# Nanobody substitutions against a DUF3192 domain-containing protein

The target was a DUF3192 domain-containing protein from Segatella buccae.

Target sequence: MSRFAREPVKLGMTKSEVVAKMGTPFRTDTYMEGEKHIDVLYYKENLRVGVTPYDVTTTLLFEDGILKSIKQDDKLLQENSVKVDIDKK

Starting nanobody (both chains numbered sequentially): QVQLQESGGGLVQPGGSLRLSCAASGSVINIILMGWYRQVPGKERELVATIFRSGRTKFADSARGRFTISRGNAKNTVYLQMNNLKPEDTAVYYCWSRLIGSGGEGTWGQGTQVTVSS

The two are predicted to dock like this:
Amino acid sequence: MSRFAREPVKLGMTKSEVVAKMGTPFRTDTYMEGEKHIDVLYYKENLRVGVTPYDVTTTLLFEDGILKSIKQDDKLLQENSVKVDIDKK
Amino acid sequence: QVQLQESGGGLVQPGGSLRLSCAASGSVINIILMGWYRQVPGKERELVATIFRSGRTKFADSARGRFTISRGNAKNTVYLQMNNLKPEDTAVYYCWSRLIGSGGEGTWGQGTQVTVSS
């Protein structure tokens, strides 16, 4: 894998190209919508802003094997590190 | 690849206001969040404010109540409105973005100087 292969995810990529770049999704849904084959790949990553942790879920929707949309949802995780309450948990 | 262009820095009197802008270009669909860090020489960069694609914001305590963060109409430009500026706000302000699948790495702008001095 060369530095020229380090490309961001782009609309129009195939499913195999996306999996090669992002790895195995933690969830995949497959269904028909009318005549179109729909695949939805879900990726989750943890990130921290300052000391505050978040989960970000990236949802990639493919129509007939082609990436058509990217959606992101973020979730604040409980911030337990600021307390000496570890004895109670 | 994403490129970040800051603008709006300058010299201002204590109590004054500045509005910083950060425009992202390139693979902007990969951006999870954008925001601002600042750095005083000899110190680590510190968080000022961030805004997620969802609109969720996060502020450092030092910025809360005086600064606001917003997105432009195209959603690939972020603004930091800085009010009631104090000498301790003097720093280089860096736009920062986090991209999908970066493993925690982000992209930094080149920085814009903010100087608050009488």
């Amino acid at each position: 894998m060369s530095r020229f292969a380090r490309e961001p995810v782009k609309l129009g990529m195939t499913k195999s190209e996306v999996v090669a770049k992002m790895g195995t999704p933690f969830r995949t849904d497959t269904y028909m919508e009318g005549e179109k084959h729909i695949d939805v790949l879900y990726y989750k990553e943890n990130l921290r802003v300052g000391v505050t942790p978040y989960d970000v879920t990236t949802t990639l929707l493919f129509e007939d094997g082609i990436l058509k949309s990217i959606k992101q949802d973020d979730k604040l995780l409980q911030e337990n590190s600021v307390k000496v309450d570890i004895d109670k948990k | 690849q994403v490129q970040l262009q800051e603008s709006g820095g300058g010299l201002v009197q204590p109590g004054g206001s500045l509005r910083l802008s950060c425009a992202a270009s390139g693979s902007v669909i990969n951006i999870i969040l954008m925001g601002w860090y600042r750095q005083v020489p000899g110190k680590e960069r510190e968080l000022v404010a961030t805004i997620f694609r969802s609109g969720r914001t996060k502020f450092a305590d030092s910025a809360r109540g005086r600064f606001t963060i917003s997105r432009g109409n195209a959603k690939n430009t972020v603004y930091l409105q800085m009010n009631n500026l104090k000498p301790e706000d003097t720093a280089v302000y860096y736009c920062w973005s986090r991209l999908i699948g970066s493993g925690g790495e982000g992209t930094w702008g080149q920085g814009t100087q903010v100087t608050v001095s009488s």

All structures and changes in binding described here were predicted by computation, not measured.

## S54V + I100M

The binder's CDR2 residue Ser54 hydrogen-bonded to target Asp74, while Ile100 in CDR3 packed against target Met22, Thr58 and Gln72. With both replaced, the complex was predicted to form less readily. The mutant could not be placed reliably. Valine lacks serine's hydroxyl and methionine lacks isoleucine's branching, so either might have been responsible. The starting sequence remained the working design.

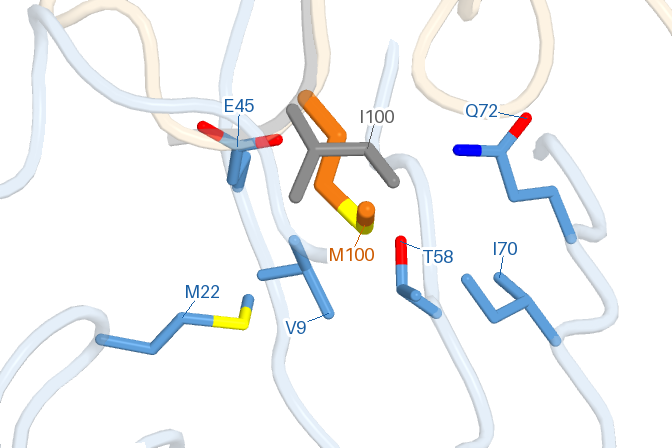
I100M, with the old side chain in gray, the new in orange, and target residues including Met22, Thr58 and Gln72 in blue. Here and below, any dashes link polar atoms that lie close in one sampled model; the discussion ignores those that don't recur across predictions.

## S27T + F52L

In CDR1, Ser27 touched target Pro8, and in CDR2, Phe52 lay against target Leu47, Val49, Tyr54 and Asp74. Built from the working design, this mutant was predicted to be a far weaker binder. No trustworthy pose emerged. Leucine may have covered the largely nonpolar patch less well than a flat ring, though S27T could have contributed.

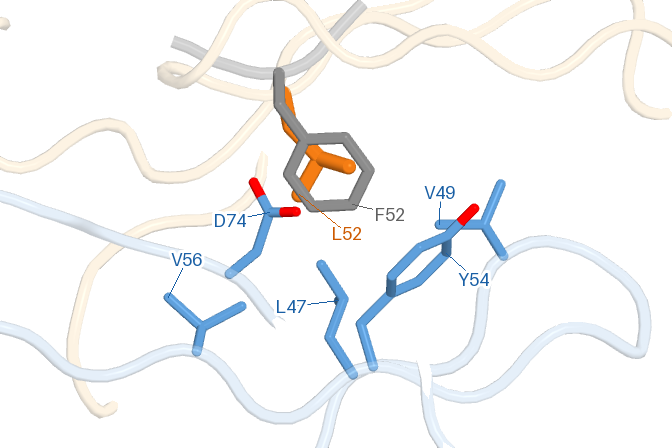
F52L beside target Leu47, Val49, Tyr54 and Asp74.

## N30H + F52L

Here F52L was paired with a change at CDR1 Asn30, which touched target Pro8 and Val9 and hydrogen-bonded to the Val9 backbone. With both in place, the target was predicted to be engaged far worse than by the working design. The pose was again uncertain. Suspicion fell on the shared F52L, but it was never tested alone.

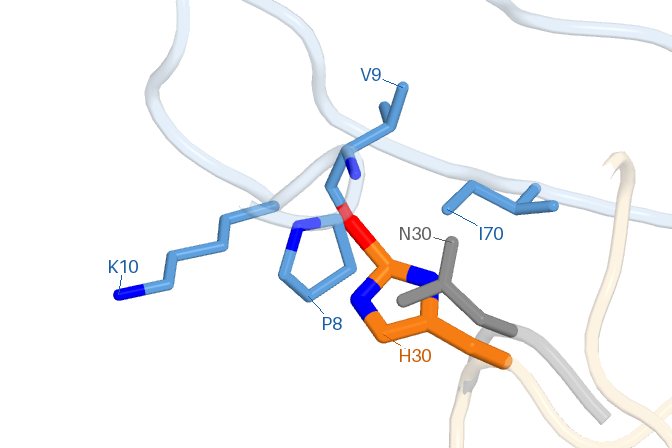
N30H near target Pro8, Val9 and Lys10.

## L33R + S102T

CDR1 Leu33 rested on target Leu47, whereas CDR3 Ser102 only grazed target Glu45. The pair appeared highly detrimental to predicted binding, and the modelling settled on no dependable arrangement. Placing a charge against a nonpolar strand residue was a plausible cost, although the substitutions were not separated.

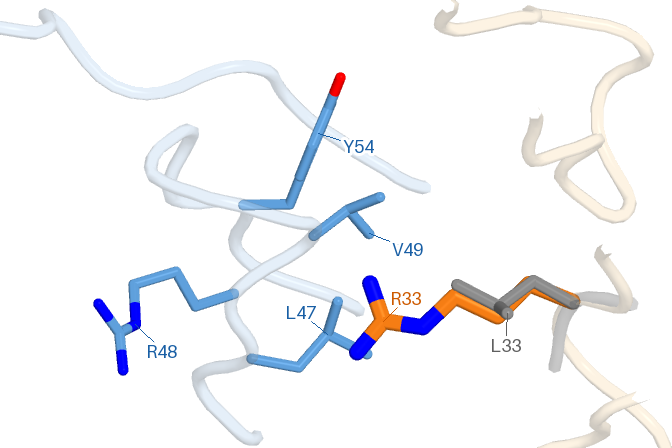
L33R, laid onto the earlier design's pose, near target Leu47, Arg48 and Val49.

## I29L + K58L

CDR1 Ile29 contacted target Leu11 and Ile70. CDR2 Lys58 leaned on target Val49 and hydrogen-bonded to Thr52. The mutant showed better predicted binding and became the working design.

Leu29 kept the Leu11 contact, left Ile70 and formed a backbone hydrogen bond to target Gln72. Leu58 retained Val49 without the Thr52 bond, while the binder's Phe52 lost touch with Val49. The new backbone bond or an uncharged neighbor for Val49 could have explained the gain.

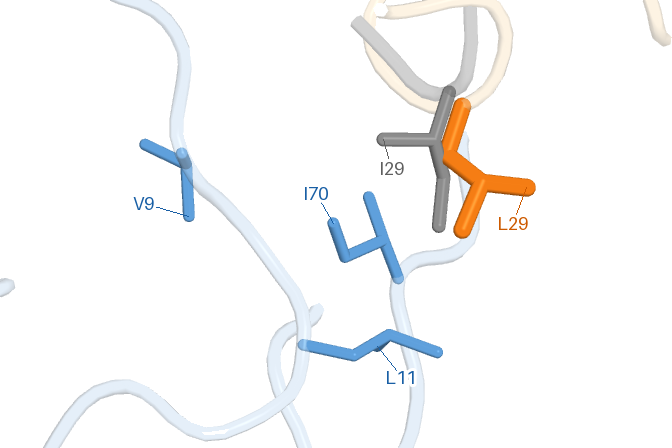
I29L among target Val9, Leu11 and Ile70.

## S27L

The binder's Ser27 sat against Pro8 in a target loop. When leucine was introduced, the prediction was looser binding, and the working design was kept. Leu27 reached target Lys10 as well as Pro8, so the contacts did not explain the decline.

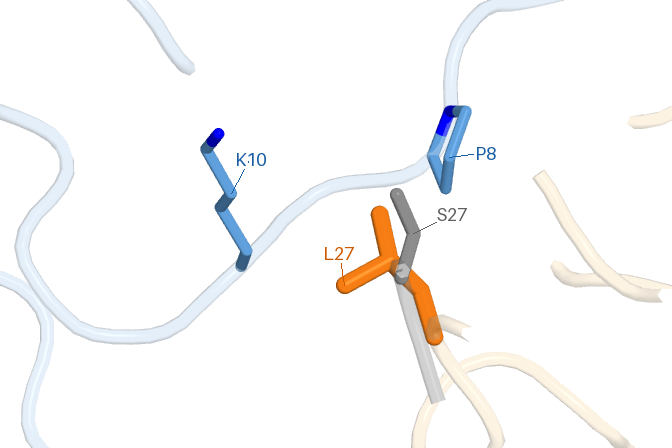
S27L beside target Pro8 and Lys10.

## I31L + G101M

CDR1 Ile31 brushed target Gln72, and the backbone of CDR3 Gly101 hydrogen-bonded to target Glu45. After both substitutions, the complex was predicted to form about as readily, and neither was carried forward.

Leu31 stayed marginal, while Met101 preserved the backbone bond and packed against target Met22, Tyr43 and Glu45. However, the binder's Ile32 lost contact with target Leu47, and its Arg56 stopped packing against Asp74. Gains and losses may have cancelled.

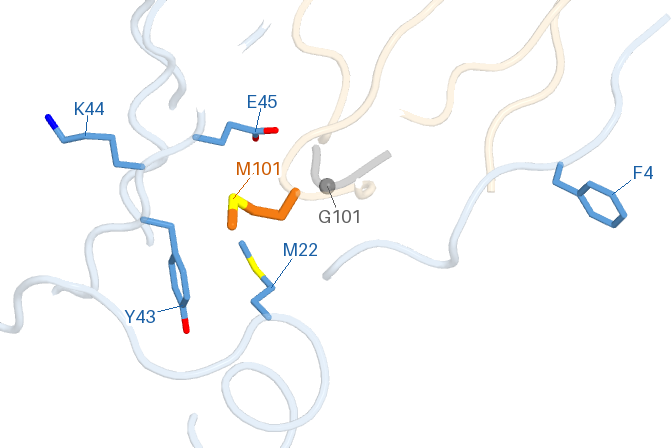
G101M near target Met22, Tyr43 and Glu45.

## L58R

The binder's Leu58 lay against target Val49. The arginine mutant of the working design was predicted to be the weaker binder.

Arg58 left Val49 to touch and hydrogen-bond to target Thr52. The binder's Phe52 regained Val49, but its Asn30 and Arg56 lost their packing against target Val9 and Asp74, respectively. A polar bond apparently made a poor trade for nonpolar contact here.

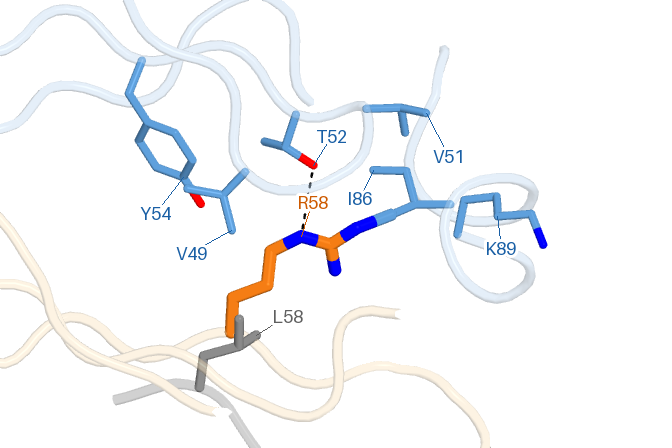
L58R near target Val49, Thr52 and Tyr54.

## S54H

The binder's Ser54 supplied a hydrogen bond to target Asp74. With histidine in its place, the target was predicted to be engaged worse than by the working design. His54 hardly reached Asp74, and the bond disappeared. A small hydroxyl probably suited the carboxylate's position better than a bulky ring, consistent with the earlier mutant containing S54V.

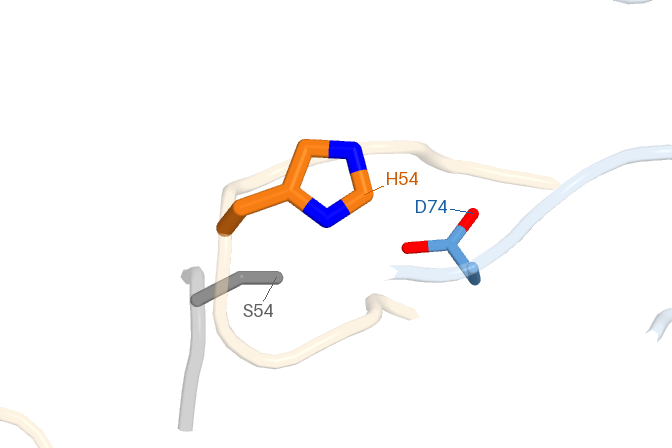
S54H beside target Asp74.

## L58G + I100Q

In the working design, Leu58 touched target Val49 and Ile100 touched target Thr58. Replacing both appeared severely detrimental to predicted binding. Gly58 made no lasting contact, whereas Gln100 packed against target Met22 and Thr58. Stripping cover from Val49 was a likely cost, but a polar amide beside Met22 may also have hurt.

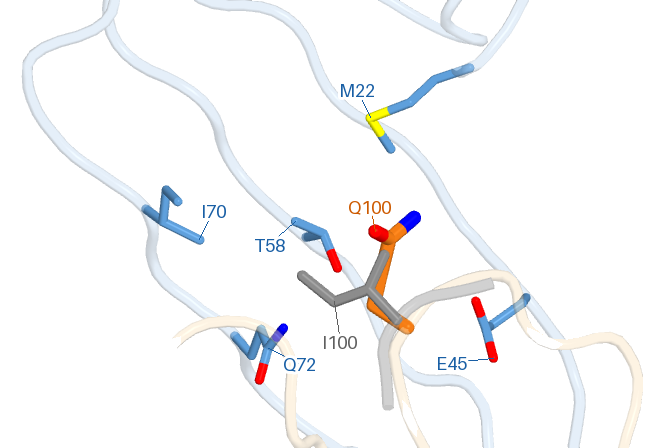
I100Q near target Met22, Thr58 and Gln72.

## R53I

CDR2 Arg53 hydrogen-bonded to Gln72 on a target strand. The isoleucine mutant showed better predicted binding and became the working design, retaining I29L + K58L.

Ile53 packed against Gln72, and the backbone of binder Ile31 gained a hydrogen bond to that same residue. The binder's Arg56 no longer packed against target Asp74 but kept its salt bridge. A compact, nonpolar side chain may have helped Gln72 settle against the CDR1 backbone.

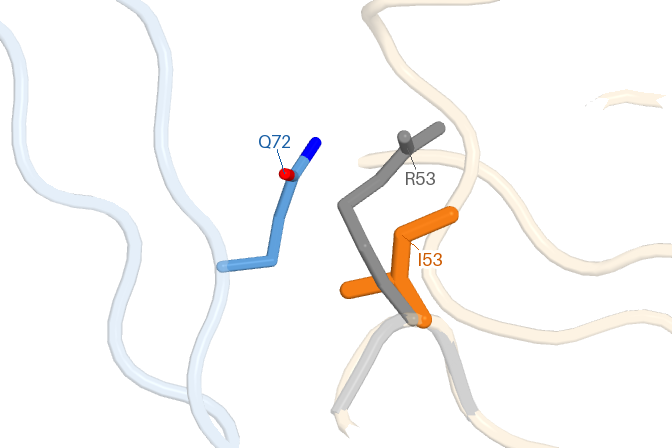
R53I beside target Gln72.

## R56K

CDR2 Arg56 rested on target Tyr54 and formed the salt bridge with Asp74. Introducing lysine gave much looser predicted binding, with no reliable pose. Since the positive charge was preserved, the site probably depended on arginine's flat guanidinium group, which can lie against an aromatic ring while pairing with a carboxylate.

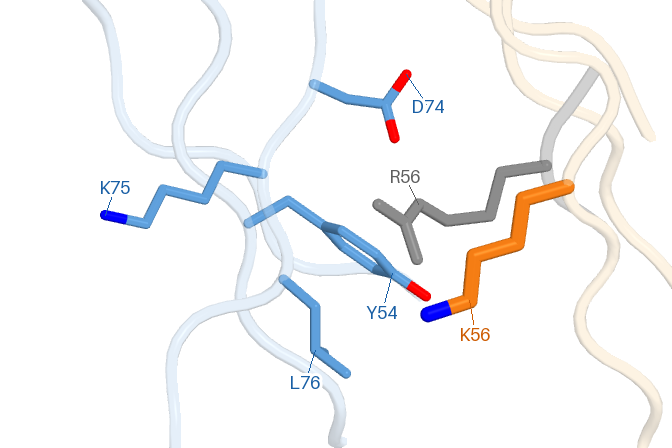
R56K, laid onto the earlier design's pose, near target Tyr54 and Asp74.

## I100P

The binder's Ile100 now packed against target Thr58 and Gln72. With proline there, the complex was predicted to form far less readily, and its geometry was uncertain. Proline shortens the side chain, restricts the backbone and removes an amide hydrogen, any of which might have unsettled CDR3.

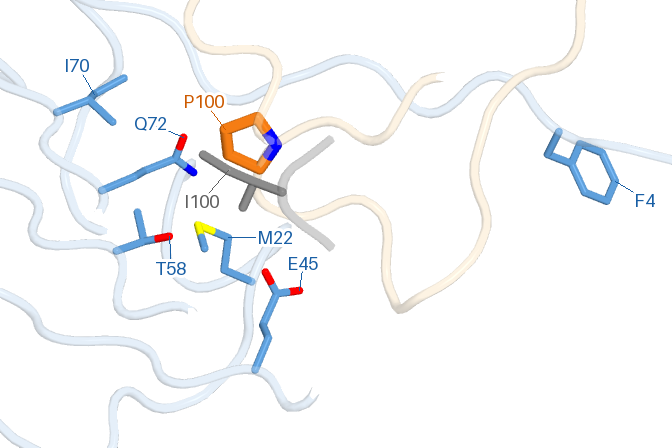
I100P near target Met22, Thr58 and Gln72.

## L33F

By this stage, the binder's Leu33 only skimmed target Leu47 and Val49. The phenylalanine mutant of the working design was predicted to bind more weakly.

Phe33 packed against both residues, and binder Ile100 reached target Val9. Yet the binder's Phe52 exchanged target Leu47 for Val49, and its Ile53 lost Gln72. The ring seemed to gain contact by displacing its neighbors, suggesting little room for large residues, as with the earlier arginine.

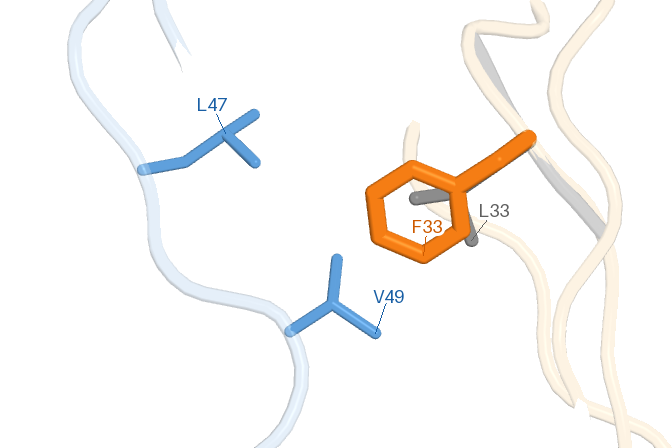
L33F beside target Leu47 and Val49.

## I32F

CDR1 Ile32 nestled against target Leu47 and Val56. With phenylalanine in place, predicted engagement was far worse than for the working design. No convincing pose was found. Both side chains are hydrophobic, so the ring's size or shape was the likelier problem.

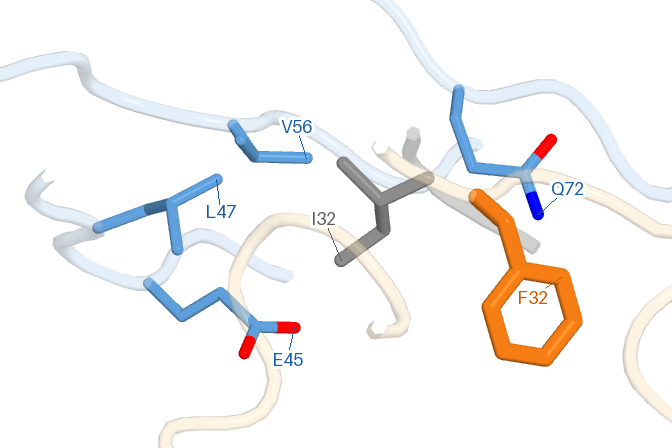
I32F, laid onto the earlier design's pose, near target Leu47 and Val56.

## L58M

The binder's Leu58 still covered target Val49. Methionine appeared essentially inconsequential for predicted binding, and leucine was retained. Met58 held Val49 and also touched target Thr52. Together with the arginine result, this suggested that nonpolar contact with Val49 mattered more than reaching Thr52.

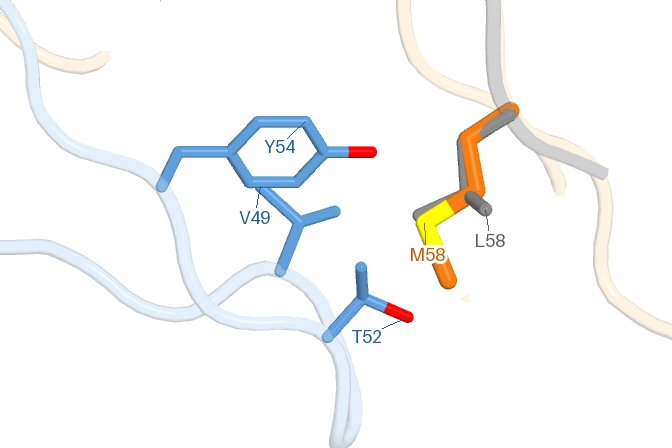
L58M near target Val49, Thr52 and Tyr54.

## I100L + G101S

In CDR3, Ile100 contacted target Thr58 and Gln72, while the Gly101 backbone hydrogen-bonded to target Ser2 and Glu45. The mutant showed much poorer predicted binding.

Leu100 touched target Val9, Met22 and Thr58 but left Gln72. Ser101 lost the backbone bonds and only grazed nearby target residues. The binder's Ile31 and Ile53 also lost their hold on Gln72. A shift in CDR3 may have spread across the interface, though neither substitution could be blamed alone.

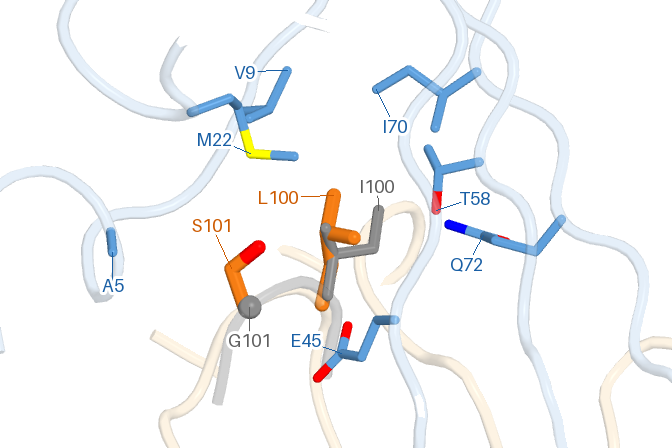
I100L + G101S near target Val9, Met22, Glu45, Thr58 and Gln72.

## The final design

The best design carried I29L + R53I + K58L. It was predicted to bind far better than the starting nanobody, with moderate confidence in the modelled interface.

Final sequence: QVQLQESGGGLVQPGGSLRLSCAASGSVLNIILMGWYRQVPGKERELVATIFISGRTLFADSARGRFTISRGNAKNTVYLQMNNLKPEDTAVYYCWSRLIGSGGEGTWGQGTQVTVSS

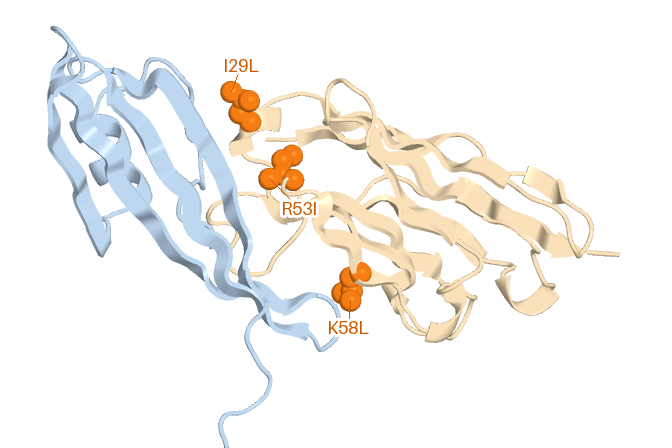
The final complex, with the target in pale blue, the binder in pale orange and the substituted side chains as orange spheres.

## What the target wants from a binder

The predictions favored well-fitted hydrophobic cover for target Leu47, Val49, Tyr54 and Val56. The binder supplied it with Ile32, Phe52 and leucine or methionine at position 58, supported by framework Leu47, Thr50 and Arg98. Around target Gln72, they favored nonpolar packing from Ile53 and Ile100, with backbone hydrogen bonds from Leu29 and Ile31. At target Asp74, they favored Ser54's small hydroxyl and Arg56's guanidinium.

The binder's Asn30 and Gly101 added hydrogen bonds to the target's Val9 backbone and to Ser2 and Glu45, respectively. Evidence for keeping Asn30, Phe52 and Gly101 came only from paired substitutions, and methionine at 101 was tolerated alongside I31L.

The predictions argued against rings at binder positions 32, 33 and 54, leucine at 27, lysine at 56 and arginine at 58. Every mutant that replaced Ile100 also fared worse, though only proline was tested alone. Additional contacts were no guarantee of better predicted binding, especially when existing ones were displaced.